Q: How does a small helical protein hold onto a surface where aromatic rings and hydrophobic side chains lie among histidines and charged groups? The target is a bacterial CMP/dCMP-type deaminase domain-containing protein.

Its sequence: MQLNKHMALAKRASYKSKSKWKIGAAIIKKNKLLASAHNINKTHPKFGSGDYHMLHAEGHAIWKAIRAGHDISGATMYVYRENQNLAKPCPCCMALIREHGIKEVIYTKG

The starting 78-residue minibinder: NREEEIGELMAKIMRLLFEMYRNPNMSVEEVLDAAVELYKKAGPREVYEVFMMAYNFGMKKLVLRVKKRFERRVKALQ

Backbone model:
């Protein structure tokens, strides 16, 4: 099954993940990659001893784009989960996506 | 619905942290108010999730300062 070239960038980003569930995200505007990122499985004692959550690829990509000074309004975000599993963004990431004016989110199993 | 409201509060806190990171003179009060609101609406786990995300993004000193102030606010409620 052939992936869209932009979804392939999100897939490539996901390979850098050391998490058990590998997820990648890519922000594309005017056919150019503005940022890509992967999820990070990190816990920190200052926030409790249990596994609360991992760094989400979507929020990570938005952060990288903002730090680089990119205007992501009107961009499309691609989200890929390992083996094309469902990669629908969580409510927090969906809200971040909306707040930054990303017009479209395309995720695996979509 | 409740899940969307929680997600919006978490995103608001994250946005405020991004803004505070870029403008160190910005008051902590708005993010603290939002964090307390999320605590009351959902619980401490959701607040610490947002804090841990921002911490891992690289806003470490800021997040630890906000977390400390948040914890003082919560203790005062009890």
């Amino acid at each position: 099954m052939q992936l869209n070239k932009h979804m392939a960038l999100a897939k490539r980003a996901s390979y850098k993940s050391k998490s058990k569930w590998k997820i990648g995200a890519a922000i594309i505007k005017k056919n150019k990659l503005l940022a890509s990122a992967h999820n990070i499985n990190k816990t920190h004692p200052k926030f409790g001893s249990g596994d609360y959550h991992m760094l989400h690829a979507e929020g990570h990509a938005i952060w990288k784009a903002i730090r680089a000074g990119h205007d992501i309004s009107g961009a499309t975000m691609y989200v890929y989960r390992e083996n094309q599993n469902l990669a629908k963004p969580c409510p927090c990431c969906m809200a971040l996506i909306r707040e930054h004016g990303i017009k479209e989110v395309i995720y695996t199993k979509g | 619905n409740r899940e969307e409201e929680i997600g919006e509060l978490m995103a608001k806190i994250m946005r405020l942290l991004f803004e505070m990171y870029r403008n160190p003179n910005m008051s902590v009060e708005e993010v603290l108010d939002a964090a307390v609101e999320l605590y009351k609406k959902a619980g401490p786990r959701e607040v610490y999730e947002v804090f841990m995300m921002a911490y891992n993004f690289g806003m470490k000193k800021l997040v630890l300062r906000v977390k400390k102030r948040f914890e003082r606010r919560v203790k005062a409620l009890q």

A: It has to cover the nonpolar parts while leaving charges with partners or water. Every structure and change in binding described here is computed, not measured.

Q: Binder K67, in helix 4, lies against target K46 and F47 and hydrogen-bonds to the K46 backbone. Explain what K67->R does to binding.

A: Predicted binding stays about the same. Arginine, also long and positive, reproduces those contacts. The starting sequence remains the working design.

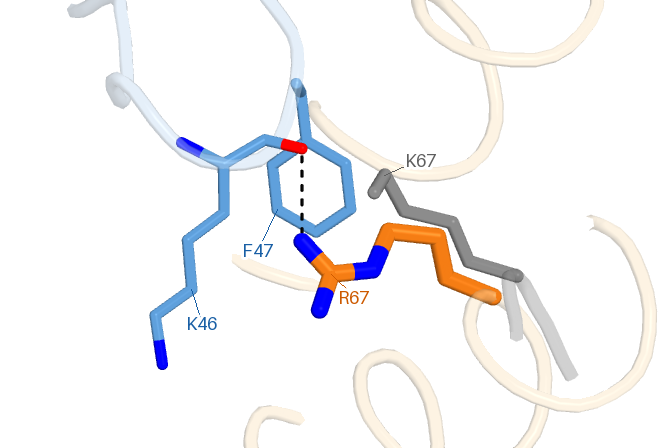
K67->R beside target K46 and F47, with the old side chain gray, the new one orange and target residues blue. In every panel, a dashed line is a polar contact in that particular model; a bond that most other predictions lack is treated as absent in the text.

Q: Binder A11, in helix 1, touches target A95 and L96. In helix 3, R45 meets target Y52, and E49 grazes target H53 and H56. Do A11->F, R45->V and E49->D leave binding unchanged?

A: No, predicted binding goes down, and no reliable pose emerges. Phenylalanine may crowd the alanine's space, though any of the three could be responsible.

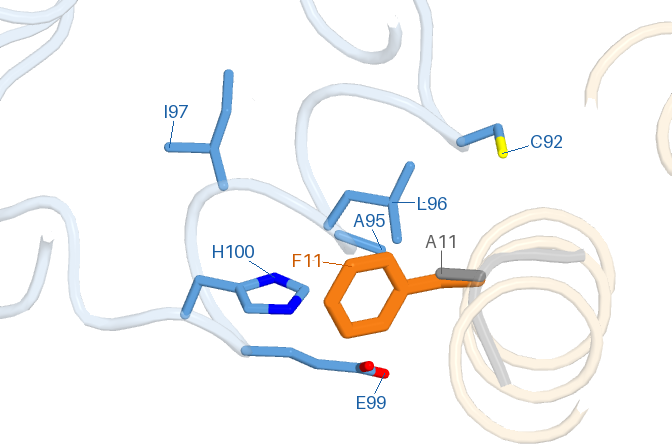
A11->F laid onto the earlier pose, near target A95 and L96.

Q: Does R45->P alone, replacing that contact with target Y52, reduce the binder's hold?

A: Yes, the modelled hold is reduced, and the pose is uncertain. Proline lacks a backbone NH and may disturb helix 3.

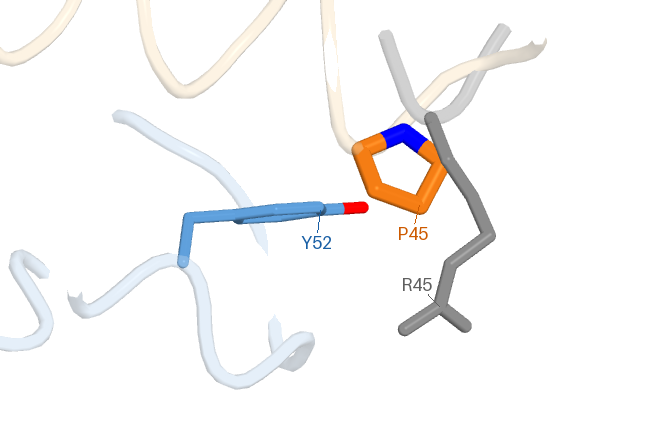
R45->P beside target Y52.

Q: Binder Y21, in helix 1, rests on target W63 and R67. Explain what Y21->E does.

A: It greatly enhances predicted binding and enters the working design. Glutamate still touches W63, while binder R22 gains contact with W63 and binder Y48 with target F47. A negative charge may suit the surroundings of R67, although no salt bridge appears.

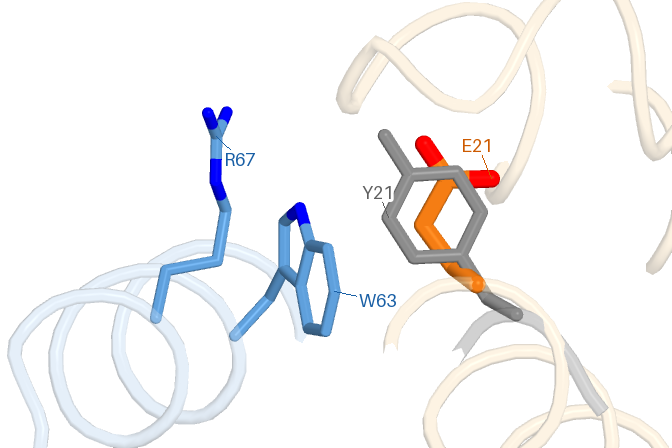
Y21->E beside target W63 and R67.

Q: Binder R45 now skims target D51, E49 skims target Y52 and H53, and K67 holds target K46 and F47. Do R45->H, E49->F and K67->W leave binding unchanged?

A: No, predicted binding falls sharply. The histidine grazes Y52, and the phenylalanine meets target Y52 and L55. Tryptophan keeps lysine's neighbors but loses its hydrogen bond, and binder N56 loses one to target H44. Those polar losses may outweigh the added packing.

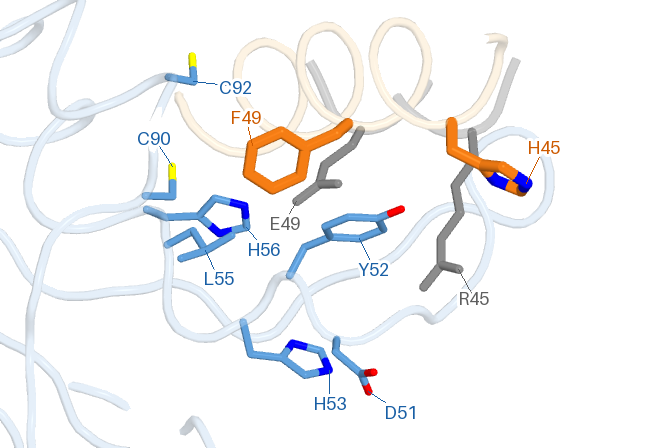
E49->F and R45->H near target D51, Y52 and L55.

Q: With binder E21 on target W63 and R45 near target D51, do E21->L and R45->T weaken the hold?

A: Yes, the predicted hold is far weaker, with no dependable pose. Losing the favorable glutamate is a plausible cause, but the threonine may contribute.

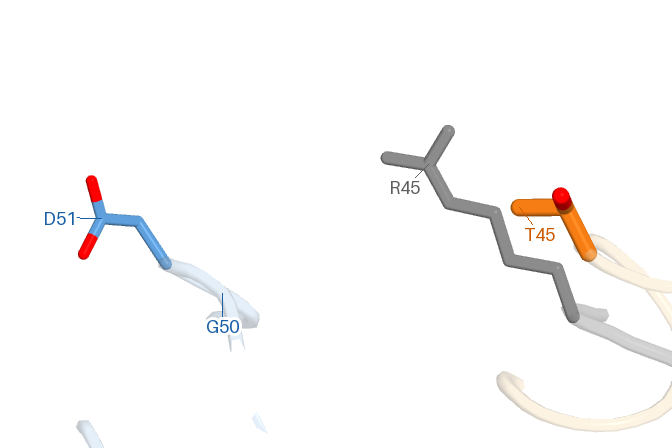
R45->T near target G50 and D51.

Q: In binder helix 1, E3 contacts target P91 and M10 contacts target C92. Explain what E3->D and M10->Q do.

A: They enhance predicted binding, and both join the working design. Aspartate only brushes P91, glutamine stays on C92, and binder L64 gains contact with target K46. These small changes do not clearly explain the gain.

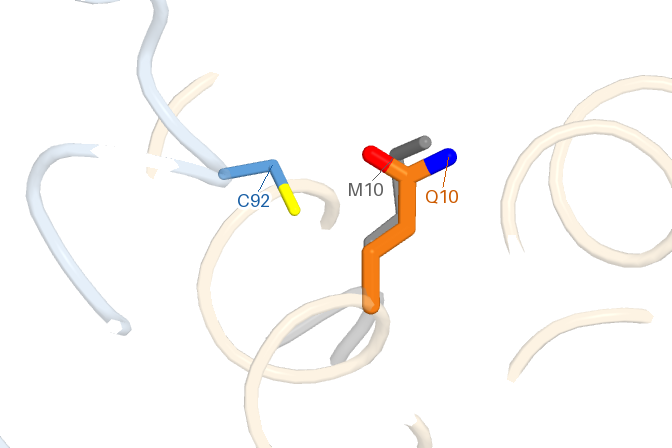
M10->Q beside target C92.

Q: In binder helix 3, E49 touches target Y52 and F51 touches target F47. Binder N56 meets target I40 and hydrogen-bonds to H44 and the K42 backbone. Do E49->L, F51->L and N56->S leave binding unchanged?

A: No, computed binding drops steeply. Binder L51 keeps F47, but L49 and S56 hardly reach the target. Serine is probably too short for asparagine's hydrogen bonds, though its effect is not isolated.

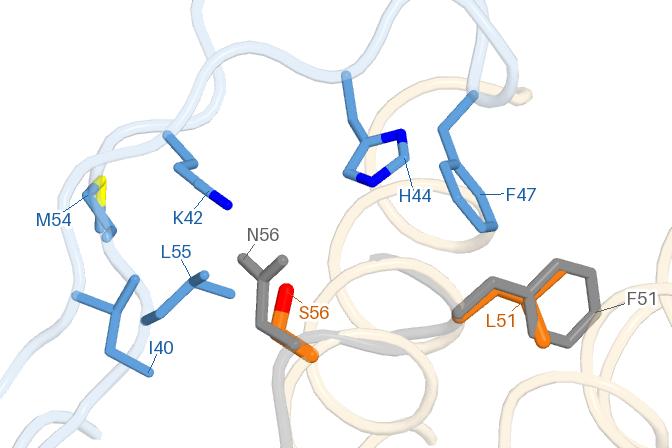
N56->S and F51->L near target I40, K42, H44 and F47.

Q: Binder M52, in helix 3, spans target T43, H44, F47, Y52 and M54. Does M52->L loosen the hold?

A: No, the predicted hold is essentially unaffected. Leucine retains H44, F47 and Y52, which may be sufficient. The working design keeps methionine.

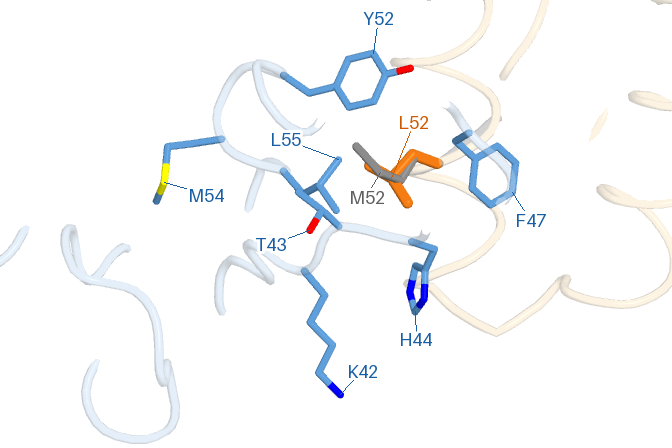
M52->L among target H44, F47 and Y52.

Q: Binder R45 lightly touches target D51 and Y52. Explain what R45->K does.

A: It leaves predicted binding about level and is not kept. Lysine lies against Y52 and preserves the charge, probably making it a close substitute.

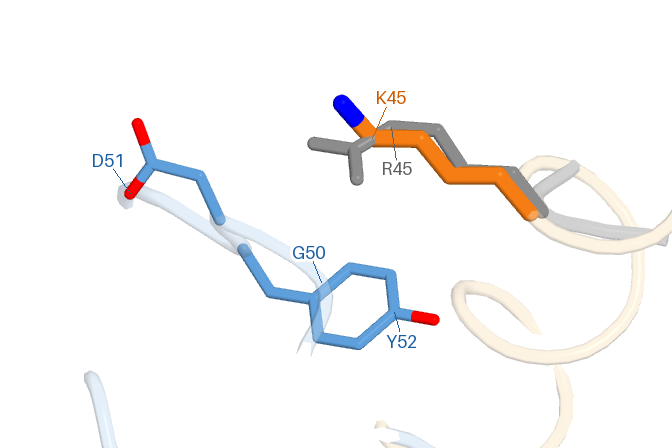
R45->K near target D51 and Y52.

Q: Binder Q10 sits on target C92, A11 on target A95 and L96, and E49 on target Y52. Do Q10->D, A11->R and E49->I leave binding unchanged?

A: No, predicted binding goes far down, and the binder cannot be placed reliably. New charge and bulk against a largely nonpolar target helix may be the cause.

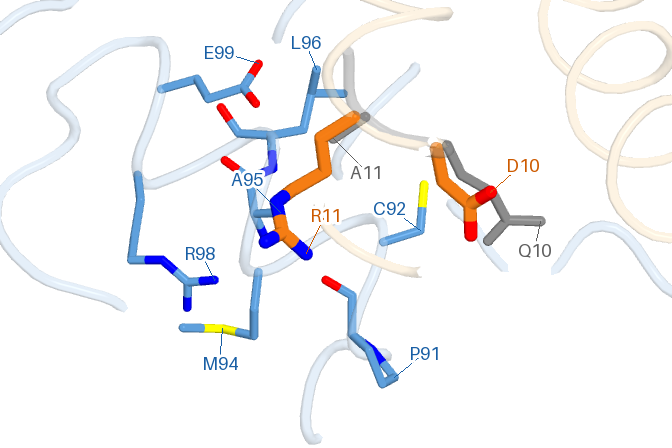
A11->R and Q10->D laid onto the earlier pose, near target C92, A95 and L96.

Q: Binder M59, in a loop, leans on target W63. Does M59->G reduce the hold?

A: Yes, the modelled hold is greatly reduced. Glycine scarcely reaches W63, and binder E21 leaves that ring for a salt bridge with target R67. Lost hydrophobic cover and a floppier loop are likely reasons.

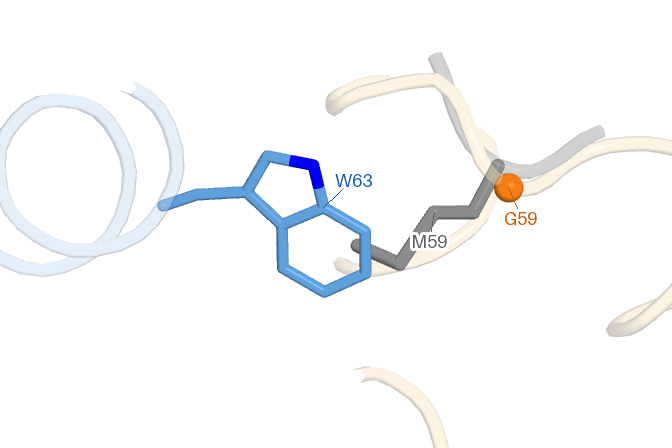
M59->G beside target W63.

Q: Binder F18, in helix 1, contacts target W63, I66 and H100. In helix 3, M52 and Y55 share target H44 and F47. Explain what F18->I, M52->E and Y55->R do.

A: They severely impair predicted binding. The pose shifts, isoleucine lands on target L96 and E99, and neither new charged residue finds a stable contact. Charges probably suit this aromatic patch poorly, though losing the phenylalanine may also matter.

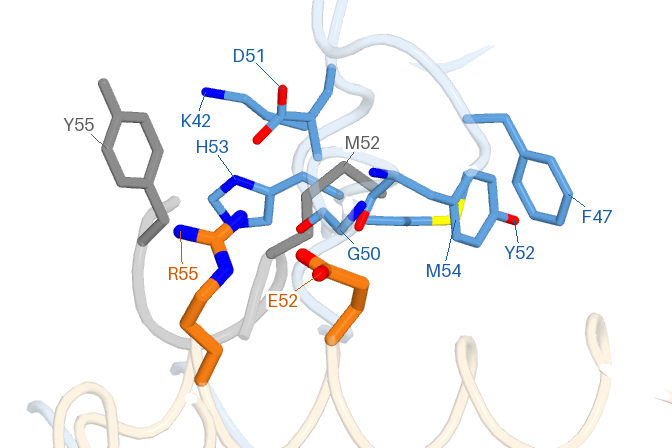
M52->E and Y55->R near target F47 and Y52.

Q: Binder E49 touches target Y52, and M52 covers the patch around target F47. Do E49->Q and M52->L leave binding unchanged?

A: Yes, predicted binding is about unchanged, so the working design stands. Glutamine meets target M54, while leucine keeps F47 and Y52, apparently enough packing.

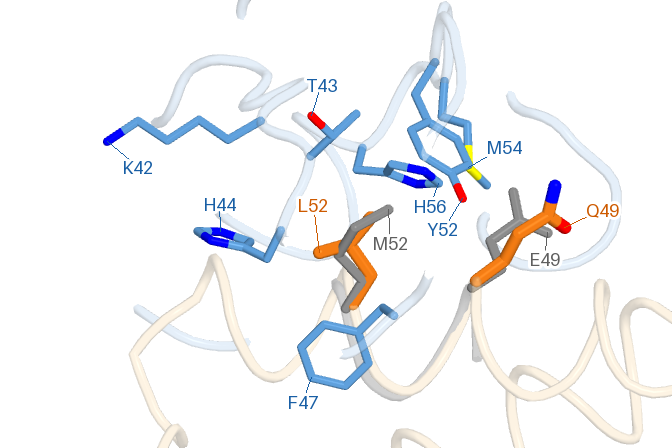
M52->L and E49->Q near target F47, Y52 and M54.

Q: Binder R22, in helix 1, lies on target W63 and I66. Does R22->L, together with the same E49->Q and M52->L, weaken the hold?

A: No, the predicted hold becomes firmer, and all three enter the working design. Binder L22 rests on W63, Q49 on target Y52, and L52 on target F47 and Y52. Since the other two were neutral together, R22->L appears to make the difference, perhaps by giving the tryptophan a nonpolar neighbor.

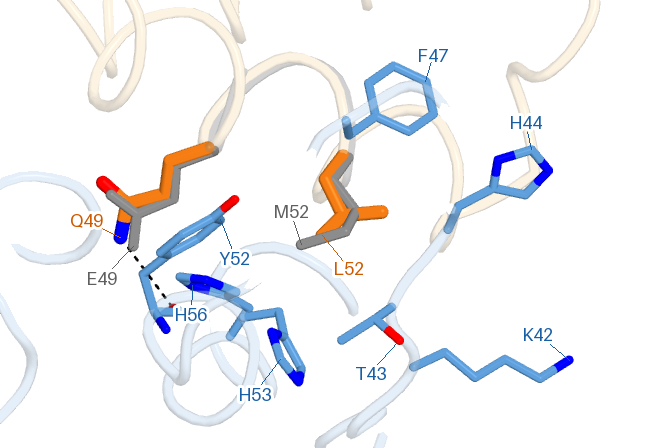
M52->L and E49->Q near target H44, F47 and Y52.

Q: Binder M53, in helix 3, touches target H56. Explain what M53->N does.

A: It leaves computed binding much the same and is not adopted. Asparagine hydrogen-bonds to H56 and reaches target L55, but the cost of taking an amide out of water may cancel that.

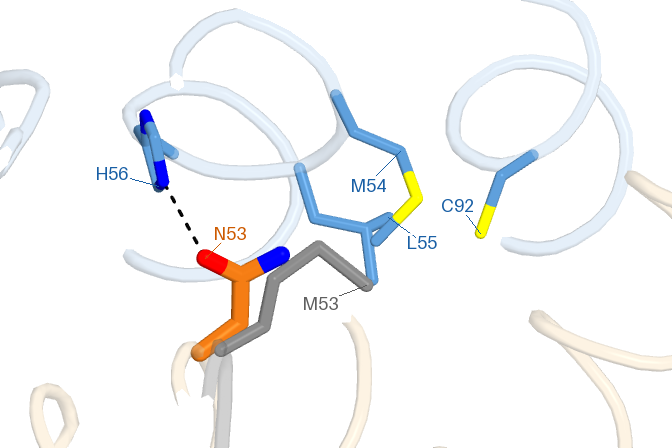
M53->N beside target L55 and H56.

Q: Binder E4, in helix 1, grazes target P91. Does E4->D leave binding unchanged?

A: Yes, the prediction hardly moves, and E4 stays. Aspartate also just grazes P91, suggesting a peripheral position.

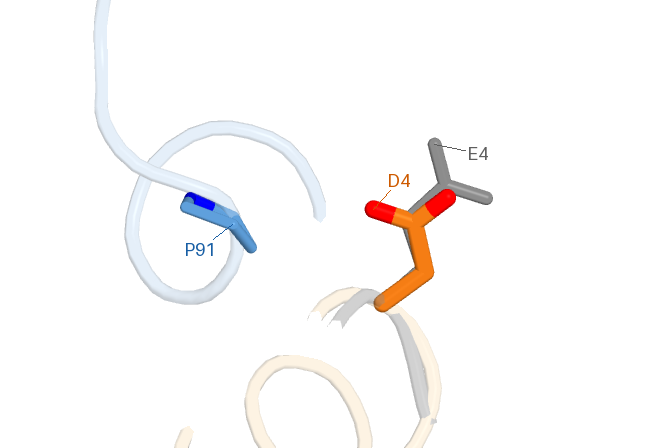
E4->D near target P91.

Q: Binder A11 faces target A95 and L96, F51 rests on target F47, and L64, in helix 4, skims target K46 and F47. Do A11->V, F51->M and L64->D reduce the hold?

A: Yes, the predicted hold is much reduced. Valine adds target C92, methionine keeps F47, and aspartate forms a salt bridge with K46. However, binder Q10 loses C92 and binder F18 loses L96. Valine may wedge helix 1 away, although the three effects cannot be separated.

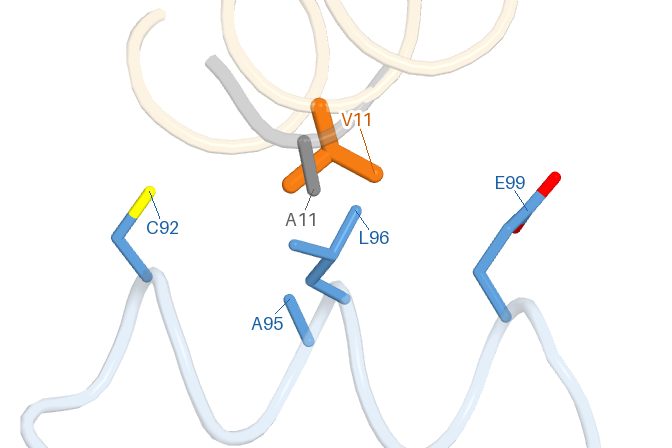
A11->V among target C92, A95 and L96.

Q: Which design is best overall?

A: The one carrying E3->D, M10->Q, Y21->E, R22->L, E49->Q and M52->L, which has a confidently modelled interface and is predicted to bind far better than the start.

Its sequence: NRDEEIGELQAKIMRLLFEMELNPNMSVEEVLDAAVELYKKAGPREVYQVFLMAYNFGMKKLVLRVKKRFERRVKALQ

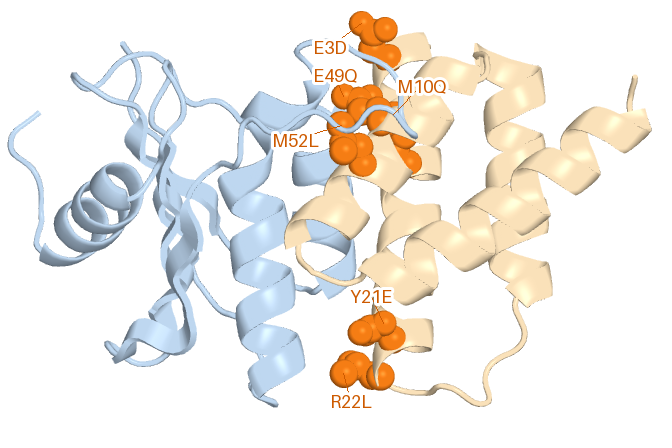
The final complex, with the target pale blue, the binder pale orange and side chains that differ from the start as orange spheres.

Q: What does this target want from a binder?

A: The predictions favor cover for two target rings. Binder F18, L22, F57 and M59 give W63 hydrophobic neighbors, with glutamate preferred over tyrosine at position 21. Binder Y48, F51, L52, Y55 and V63 surround F47 with aromatic and aliphatic side chains.

They also favor keeping binder A11 small against target A95 and L96, and keeping the hydrogen-bonding amide of N56, though both lessons come from combined substitutions. Lysine or arginine serves at binder positions 45 and 67, and binder R15 pairs with target E99.

The clearest things to avoid in the binder are proline at 45 and glycine at 59. Bulk at 11 and charges at 52 and 55 are also suspect, and an extra hydrogen bond or salt bridge does not by itself ensure better predicted binding.